# Minibinder substitutions against a Sebaldella DUF3224 domain-containing protein

Target, a DUF3224 domain-containing protein from Sebaldella (possibly one domain of it): MNKTTLEVLSWDEPLIEDFSAENAVNIAKAKYKSTGWMRGTFTSVYLIHYTIYNPQKLHEVRSTFTGYTIFSGIINGKAGSITFLETGEHSKNSLISSLSIKPEAATNDFMGLEGSGKYTFENGQIILITEF

Starting design, a 90-residue minibinder: MLEKYSEEEIKELREFVEKLIELAEKKDAKGVYKFLDENLDKTDAIVIIAAEEGEGVNPPFLYFMFFFYAKNGELEKALEFLKKVREILK

Co-folded model of the target and the binder:
């Protein structure tokens, strides 16, 4: 198991001013800087379904999401990009995600790479744990 | 700017943020987390203000990250957030 630390650089998600069934789905774009095993950048696009949304009480919000995340950078001296499919859920104090590599989308030294990952939260940091 | 809040609510939120900044500057991580957790409506409000008025983004992820930093004693990141809210609240 290999550990990668993620630092959130940006989160761009349009405001939901009037929540309704038609506005329960949103799109977010995120960027991260990574260090450790996978050194480089992560760029994500998430499709978010808010299953519980209270615009005045954020602690009550719940969602599920699906997204694609592209890592670009270096792993153990090899370079290229890896695309992950993410699925997950968010609740009050919990953000859980499961990542799987899309080997047909990988580039350069990572062509054909298969594997999986998950987020954990250790020592105040976002940690991606991977198995390739 | 902060049209959905009364002058009294803004004053209370300023006081809330100032107390949190004081705790964070004293490196009282347990105190910061406890004060946030005991005042969830105000905690929600300052995150909503930071997300909507400061960044123009939907709040839930920012809420998760702020609470995550506070819970884990990342006081520098929590303090950075709190100072931005203080600026918005004037």
């Amino acid at each position: 198991m290999n550990k990668t630390t993620l630092e959130v650089l940006s989160w761009d998600e349009p405001l939901i001013e009037d929540f309704s069934a038609e506005n329960a789905v949103n799109i977010a774009k995120a960027k991260y800087k990574s260090t450790g095993w996978m050194r480089g950048t992560f760029t994500s696009v998430y499709l978010i379904h808010y299953t519980i949304y209270n615009p005045q009480k954020l602690h009550e919000v719940r969602s599920t999401f699906t997204g694609y995340t592209i890592f670009s950078g270096i792993i153990n001296g090899k370079a290229g990009s890896i695309t992950f499919l993410e699925t997950g859920e968010h609740s009050k104090n919990s953000l859980i995600s499961s990542l799987s590599i899309k080997p047909e989308a990988a580039t350069n030294d990572f062509m054909g790479l298969e594997g999986s990952g998950k987020y954990t939260f250790e020592n105040g940091q976002i940690i991606l744990i991977t198995e390739f | 700017m902060l049209e959905k809040y009364s002058e009294e609510e803004i004053k209370e939120l300023r006081e809330f943020v100032e107390k949190l900044i004081e705790l964070a500057e004293k490196k009282d991580a347990k105190g910061v987390y406890k004060f946030l957790d005991e005042n969830l409506d105000k905690t929600d409000a300052i995150v909503i203000i930071a997300a909507e008025e400061g960044e123009g983004v939907n709040p839930p992820f920012l809420y998760f990250m702020f609470f995550f930093y506070a819970k884990n004693g990342e006081l520098e990141k929590a303090l950075e957030f709190l100072k931005k809210v203080r600026e918005i609240l004037k």

The site spanned the target's strands and neighboring loops. It included Trp11 through Ile16, Tyr50 and Tyr53, a short helical turn bearing Leu58 and His59, the stretch from His90 to Leu95, and Phe121 through Ile126. The binder faced it with helices 3 and 4 and the loop between them. All structures and binding effects described here were computed, not measured. Substitutions always refer to the binder, and each mutant was built on and compared with the current lead, initially the starting design.

## The central loop and helix 4

E52P+F64Y changed a glutamate resting on target Leu15 and a phenylalanine lying against target His90, Asn93, Ser94, Leu95 and Phe121. The result was a large predicted loss. Pro52 had no stable contact, and Tyr64 kept only His90, Leu95 and Phe121. Proline may have distorted the end of helix 3, since binder Asn58 in the following loop also lost contacts.

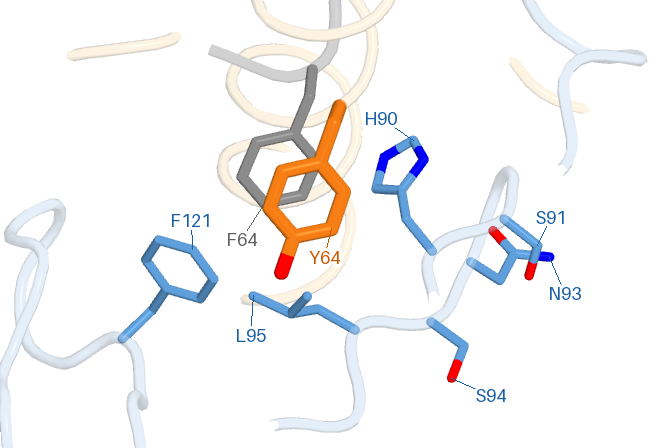
F64Y beside target His90, Leu95 and Phe121, with the old side chain gray, the new one orange and target residues blue. These views use one predicted model apiece and draw its polar contacts as dashes; only those that persist from model to model count as bonds in the text.

V57A+N58Q altered the loop. Binder Val57 only grazed the target, whereas Asn58 hydrogen-bonded to target Glu13, Tyr50, Tyr53 and the Ile16 backbone. Predicted affinity decreased sharply. Gln58 still touched Glu13 but traded that network for a bond to the target's Pro14 backbone. An extra methylene probably carried the amide past its partners.

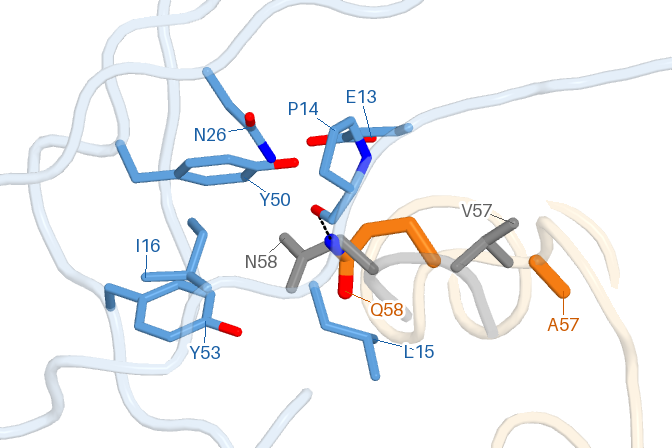
N58Q and V57A near target Glu13, Ile16, Tyr50 and Tyr53.

F64W+E74M enlarged the ring facing target His90, Leu95 and Phe121 and replaced a glutamate touching target Gly124. The calculation favored this mutant, and it became the current lead. Trp64 retained those three partners, Met74 stayed on Gly124, and the binder's Pro60 backbone gained a hydrogen bond to His90. The broader indole may have covered this patch better, though removing the charge at 74 could also have helped.

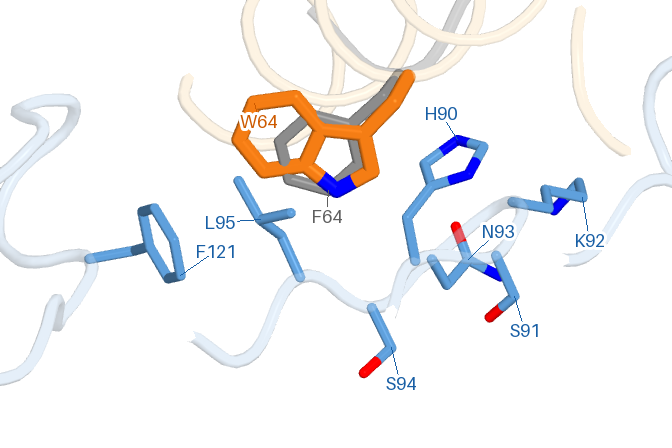
F64W among target His90, Asn93, Leu95 and Phe121.

F68V+M74Q changed a ring spanning target Phe121, Gly124, Gln125 and Ile126, along with the methionine on Gly124. It was predicted to diminish binding greatly. Val68 reached only Phe121, while Gln74 hydrogen-bonded to the Gly124 backbone. That bond apparently could not make up for the lost nonpolar coverage.

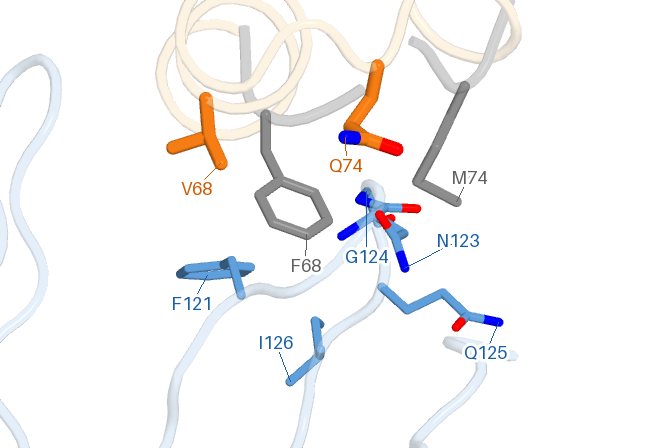
F68V and M74Q beside target Phe121, Gly124, Gln125 and Ile126.

In F61L+N72K, the original phenylalanine contacted target Trp11, Ile48 and His90, and the asparagine touched target Gly124. The pair was computed to be strongly unfavorable. Leu61 held only Trp11, and Lys72 found no lasting partner. Thinner packing at either spot could account for the result.

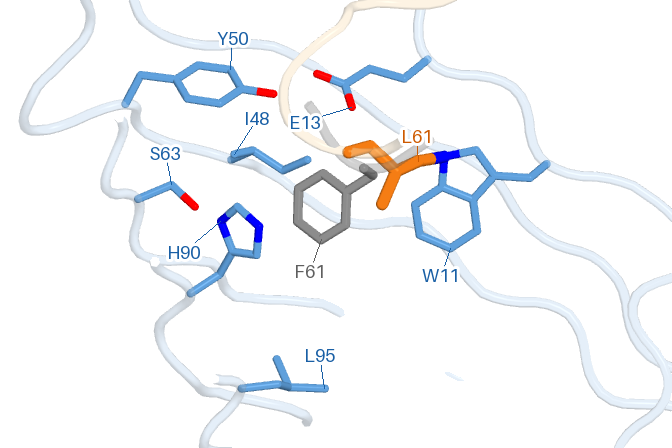
F61L near target Trp11, Ile48 and His90.

P60I+M74T replaced the methionine on target Gly124 and a proline nestled against target Tyr50, Tyr53 and Val61. Predicted affinity fell. Ile60 kept those neighbors but lacked the backbone bond to target His90, and Thr74 bonded to the Gly124 backbone. Binder Asn58 lost its hydrogen bonds to target Glu13, suggesting that proline had helped position the loop.

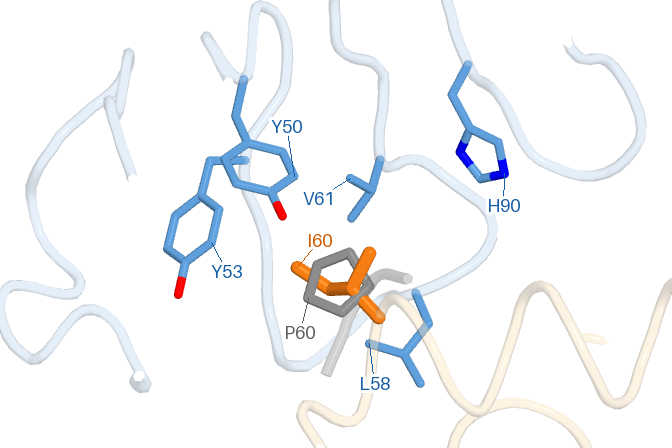
P60I against target Tyr50, Tyr53 and Val61.

F61H+Y63R exchanged the phenylalanine on target Trp11, Ile48 and His90 and a tyrosine touching target Leu58, His59 and Lys92. The calculation disfavored it. Binder His61 stayed on Trp11 and hydrogen-bonded to target Glu13, while Arg63 bonded to target Asn93 and the Lys92 backbone. These bonds may not have repaid the cost of stripping water from more polar side chains.

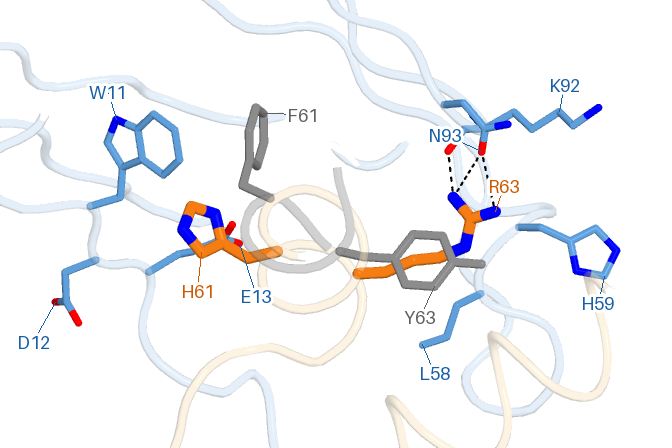
Y63R and F61H near target Trp11, Glu13, Leu58, His59 and Asn93.

## Helices 3 and 4 between the target's turn and strands

D44F+M74H changed the methionine on target Gly124 and an aspartate that hydrogen-bonded to the target's His59 side chain and the backbone of Leu58 and His59. A large predicted loss followed, and no reliable binding arrangement emerged. Phenylalanine cannot accept those bonds and is much bulkier, making it the likelier cause.

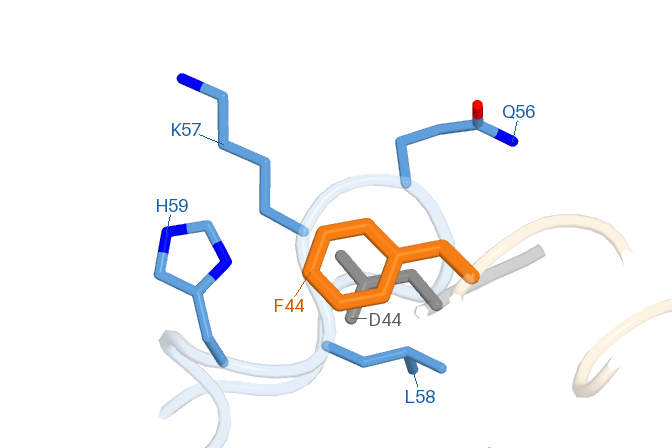
D44F beside target Lys57, Leu58 and His59.

W64R+M74L replaced the indole on target His90, Leu95 and Phe121 and the methionine on target Gly124. This was computed to be unfavorable. Arg64 formed a salt bridge with target Glu13 and hydrogen bonds to Tyr50 and His90, but left Leu95 and Phe121. Leu74 hardly reached Gly124. The nonpolar contacts were probably worth more than the polar ones that replaced them.

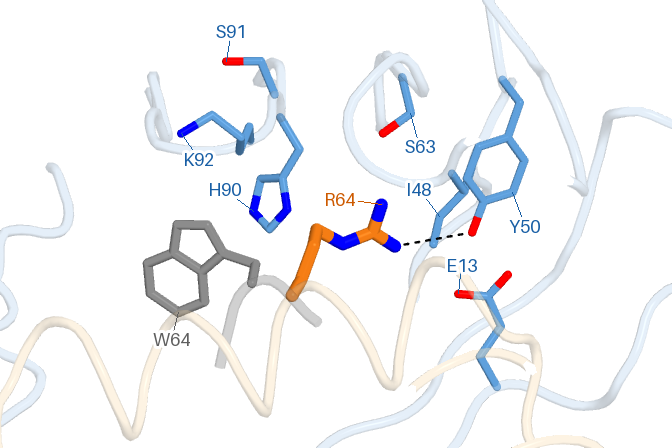
W64R near target Glu13, Tyr50 and His90.

P59R+F67M substituted a proline on target Leu58 and a phenylalanine on target Lys92. It was predicted to diminish binding. Arg59 kept Leu58 and bonded to the target's Pro55 backbone, while Met67 merely brushed target Asn93. Binder Asn58 lost its backbone bond to target Glu13, so the rigidity of this proline may also have supported the loop.

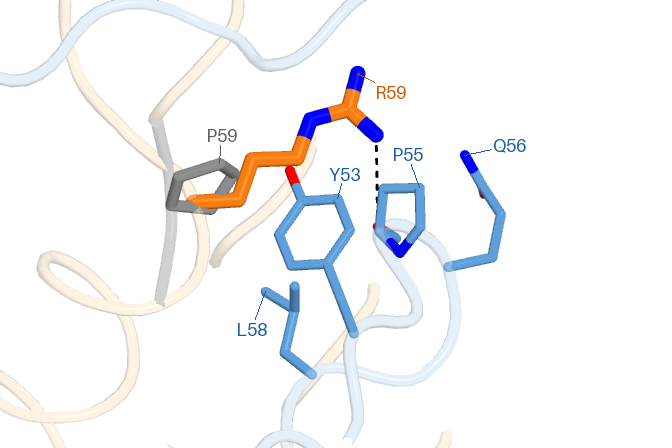
P59R near target Tyr53, Pro55 and Leu58.

D41F+N58D changed an aspartate in faint contact with target Lys57 and His59, plus the asparagine bonded to target Glu13, Ile16, Tyr50 and Tyr53. Predicted affinity dropped steeply, and the complex could not be modelled with confidence. Aspartate lacks the amide's donor group and would put a negative charge beside Glu13, although Phe41 may have contributed too.

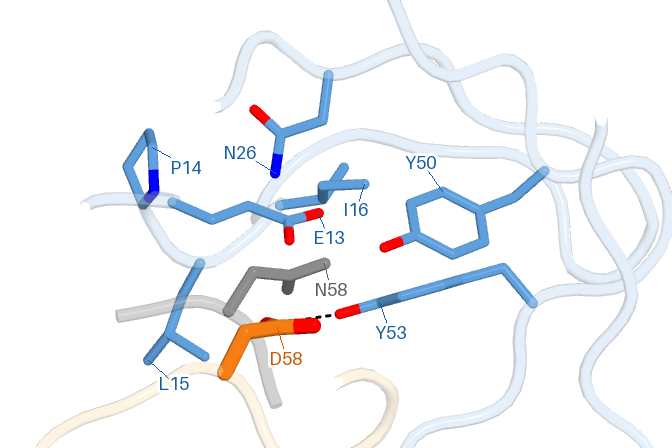
N58D among target Glu13, Ile16, Tyr50 and Tyr53.

Y63K+W64Y altered adjacent rings, one on target Leu58, His59 and Lys92 and the other on target His90, Leu95 and Phe121. The calculation strongly disfavored the pair. Lys63 kept Leu58 and His59. Tyr64 touched His90, Asn93 and Ser94 but left Leu95 and Phe121, perhaps because its hydroxyl suited the polar rim better.

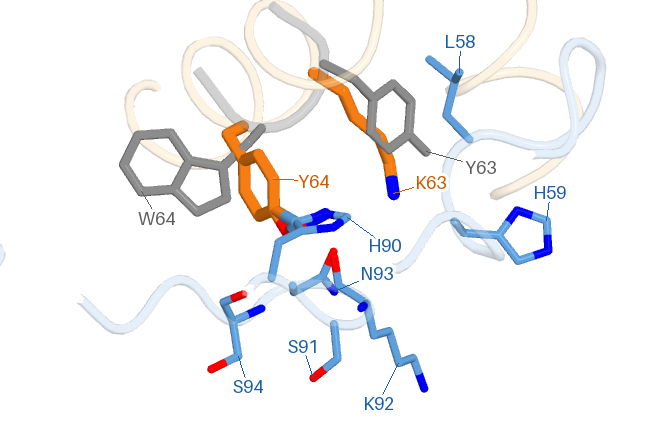
W64Y and Y63K near target Leu58, His59, His90, Asn93 and Ser94.

Y5K+L62M combined a tyrosine with no stable target contact and a leucine touching target Trp11. The outcome was a predicted loss. Neither new residue engaged the target consistently. Giving up the Trp11 contact was a plausible cause, but an effect on the binder's own fold could not be excluded.

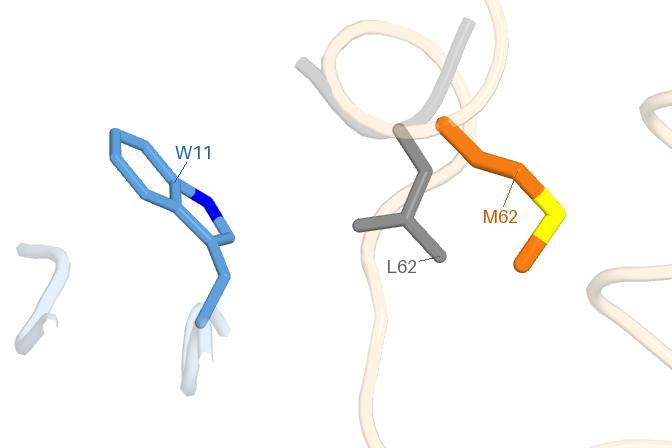
L62M beside target Trp11.

N58V+W64F replaced the loop asparagine bonded to target Glu13, Ile16, Tyr50 and Tyr53, and restored the original ring at the target's His90, Leu95 and Phe121 patch. It was computed to be highly unfavorable. Binder Val58 touched only target Leu58, while Phe64 contacted His90, Asn93 and Phe121. The starting design had accommodated Phe64, so the missing hydrogen bonds probably explained much of the drop.

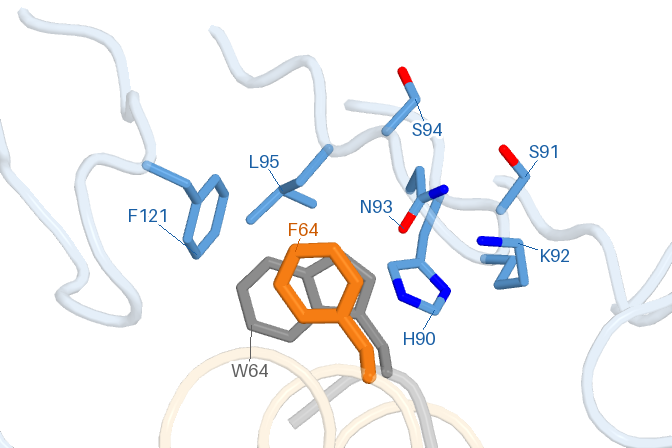
W64F among target His90, Asn93, Leu95 and Phe121.

I48L+Y63H changed an isoleucine on target Gln56 and Leu58 and the tyrosine on target Leu58, His59 and Lys92. The mutant was predicted to boost binding and became the current lead, carrying Trp64 and Met74 forward. Binder Leu48 touched target Pro55, His63 retained Leu58 and His59, and binder Asp41 gained a salt bridge to target Lys57. Helix 3 may have settled more comfortably against the turn, but the two substitutions' shares could not be separated.

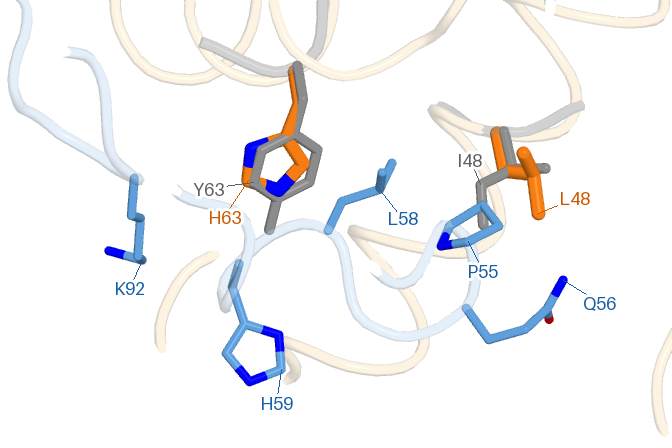
Y63H and I48L around target Pro55, Gln56, Leu58 and His59.

## The flanks of helix 4 and the preceding loop

F67L+K71L replaced the phenylalanine on target Lys92 and a lysine without a regular partner. Predicted affinity was essentially unchanged, and the current lead was kept. Leu67 still touched Lys92, and Leu71 stayed clear of the target. This peripheral contact apparently did not require a ring.

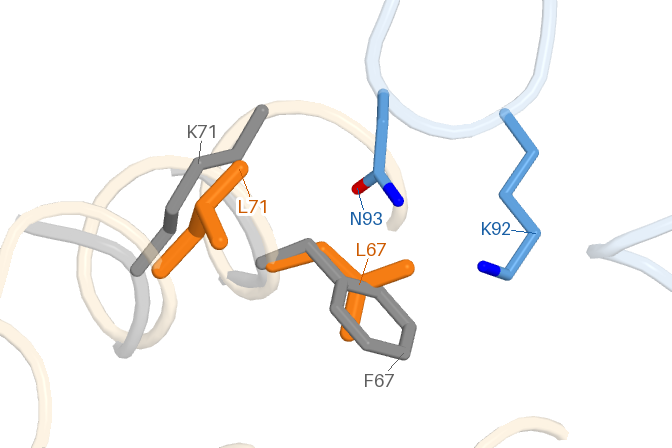
F67L and K71L near target Lys92 and Asn93.

H63R+K71I changed the histidine on target Leu58 and His59 and the same unengaged lysine. This produced a large predicted loss. Arg63 again bonded to target Asn93 and the Lys92 backbone, but binder Phe67 lost Lys92, and Ile71 made no stable contact. Because position 71 had just tolerated leucine, arginine was the likelier cause, perhaps through its length or its charge near Lys92.

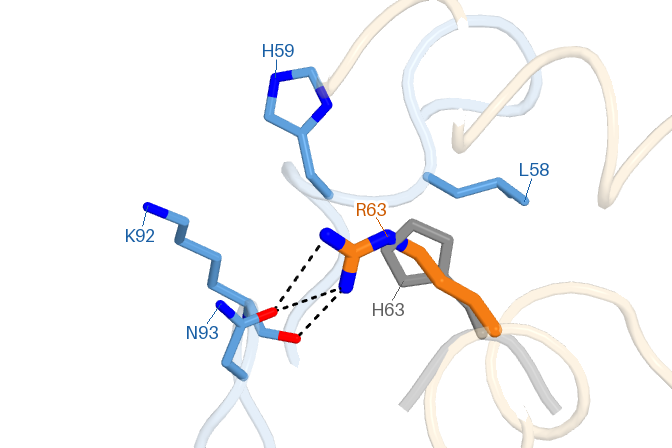
H63R near target Leu58, His59, Lys92 and Asn93.

E52R+N58L substituted the glutamate on target Leu15 and the asparagine bonded to target Glu13, Ile16, Tyr50 and Tyr53. It was strongly disfavored by the calculation. Arg52 kept Leu15 and added a salt bridge to target Glu17, but binder Leu58 simply rested on Glu13. A similarly sized nonpolar group apparently could not stand in for the amide.

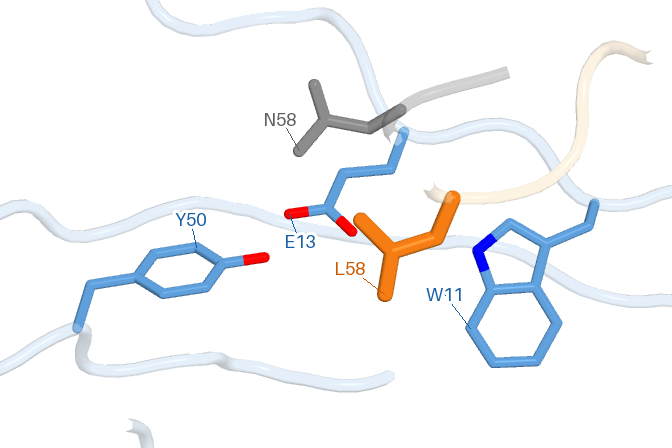
N58L near target Trp11, Glu13 and Tyr50, with the old binder superimposed on the new pose.

F61G+H63N removed the ring on target Val8 and Trp11 and changed the histidine on target Leu58 and His59. Predicted affinity decreased greatly. Gly61 scarcely touched Trp11 and Glu13, and Asn63 kept only Leu58. Both offered less packing surface, and glycine may also have destabilized helix 4.

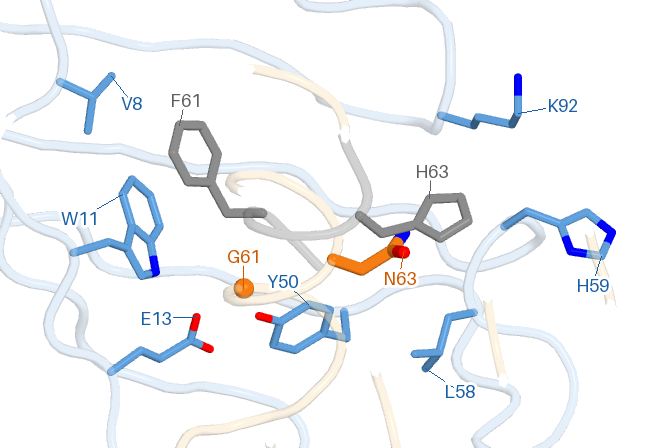
H63N and F61G near target Val8, Trp11, Leu58 and His59.

## The whole interface

The best design was I48L+Y63H+F64W+E74M, a large predicted gain over the start with a confidently modelled interface.

Final sequence: MLEKYSEEEIKELREFVEKLIELAEKKDAKGVYKFLDENLDKTDAIVLIAAEEGEGVNPPFLHWMFFFYAKNGMLEKALEFLKKVREILK

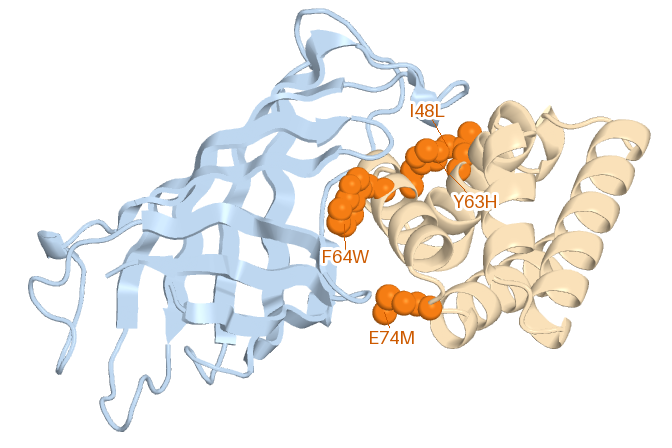
The final complex, with the target pale blue, the binder pale orange and side chains that differ from the start as orange spheres.

All substitutions came in pairs, so preferences at single positions remained inferences. The predictions favored two short polar anchors on the binder: Asp44 for the target's Leu58 and His59 turn, and Asn58 for target Glu13, Ile16, Tyr50 and Tyr53. Every mutant that replaced either showed a large predicted loss. Keeping binder Pro59 and Pro60 beside the loop anchor was also favored.

Along helix 4, the calculation preferred broad aromatic side chains: Phe61 on target Val8 and Trp11, Trp64 on His90, Leu95 and Phe121, and Phe68 across Phe121 and Gly124 through Ile126. Compact His63 suited the target's turn in combination with Leu48 on target Pro55, and Met74 on target Gly124 was favored alongside Trp64. Binder positions 67 and 71 tolerated leucine.

The predictions argued against shrinking the rings at 61, 64 and 68, placing a long cation at 63, or trading nonpolar packing for extra hydrogen bonds and salt bridges.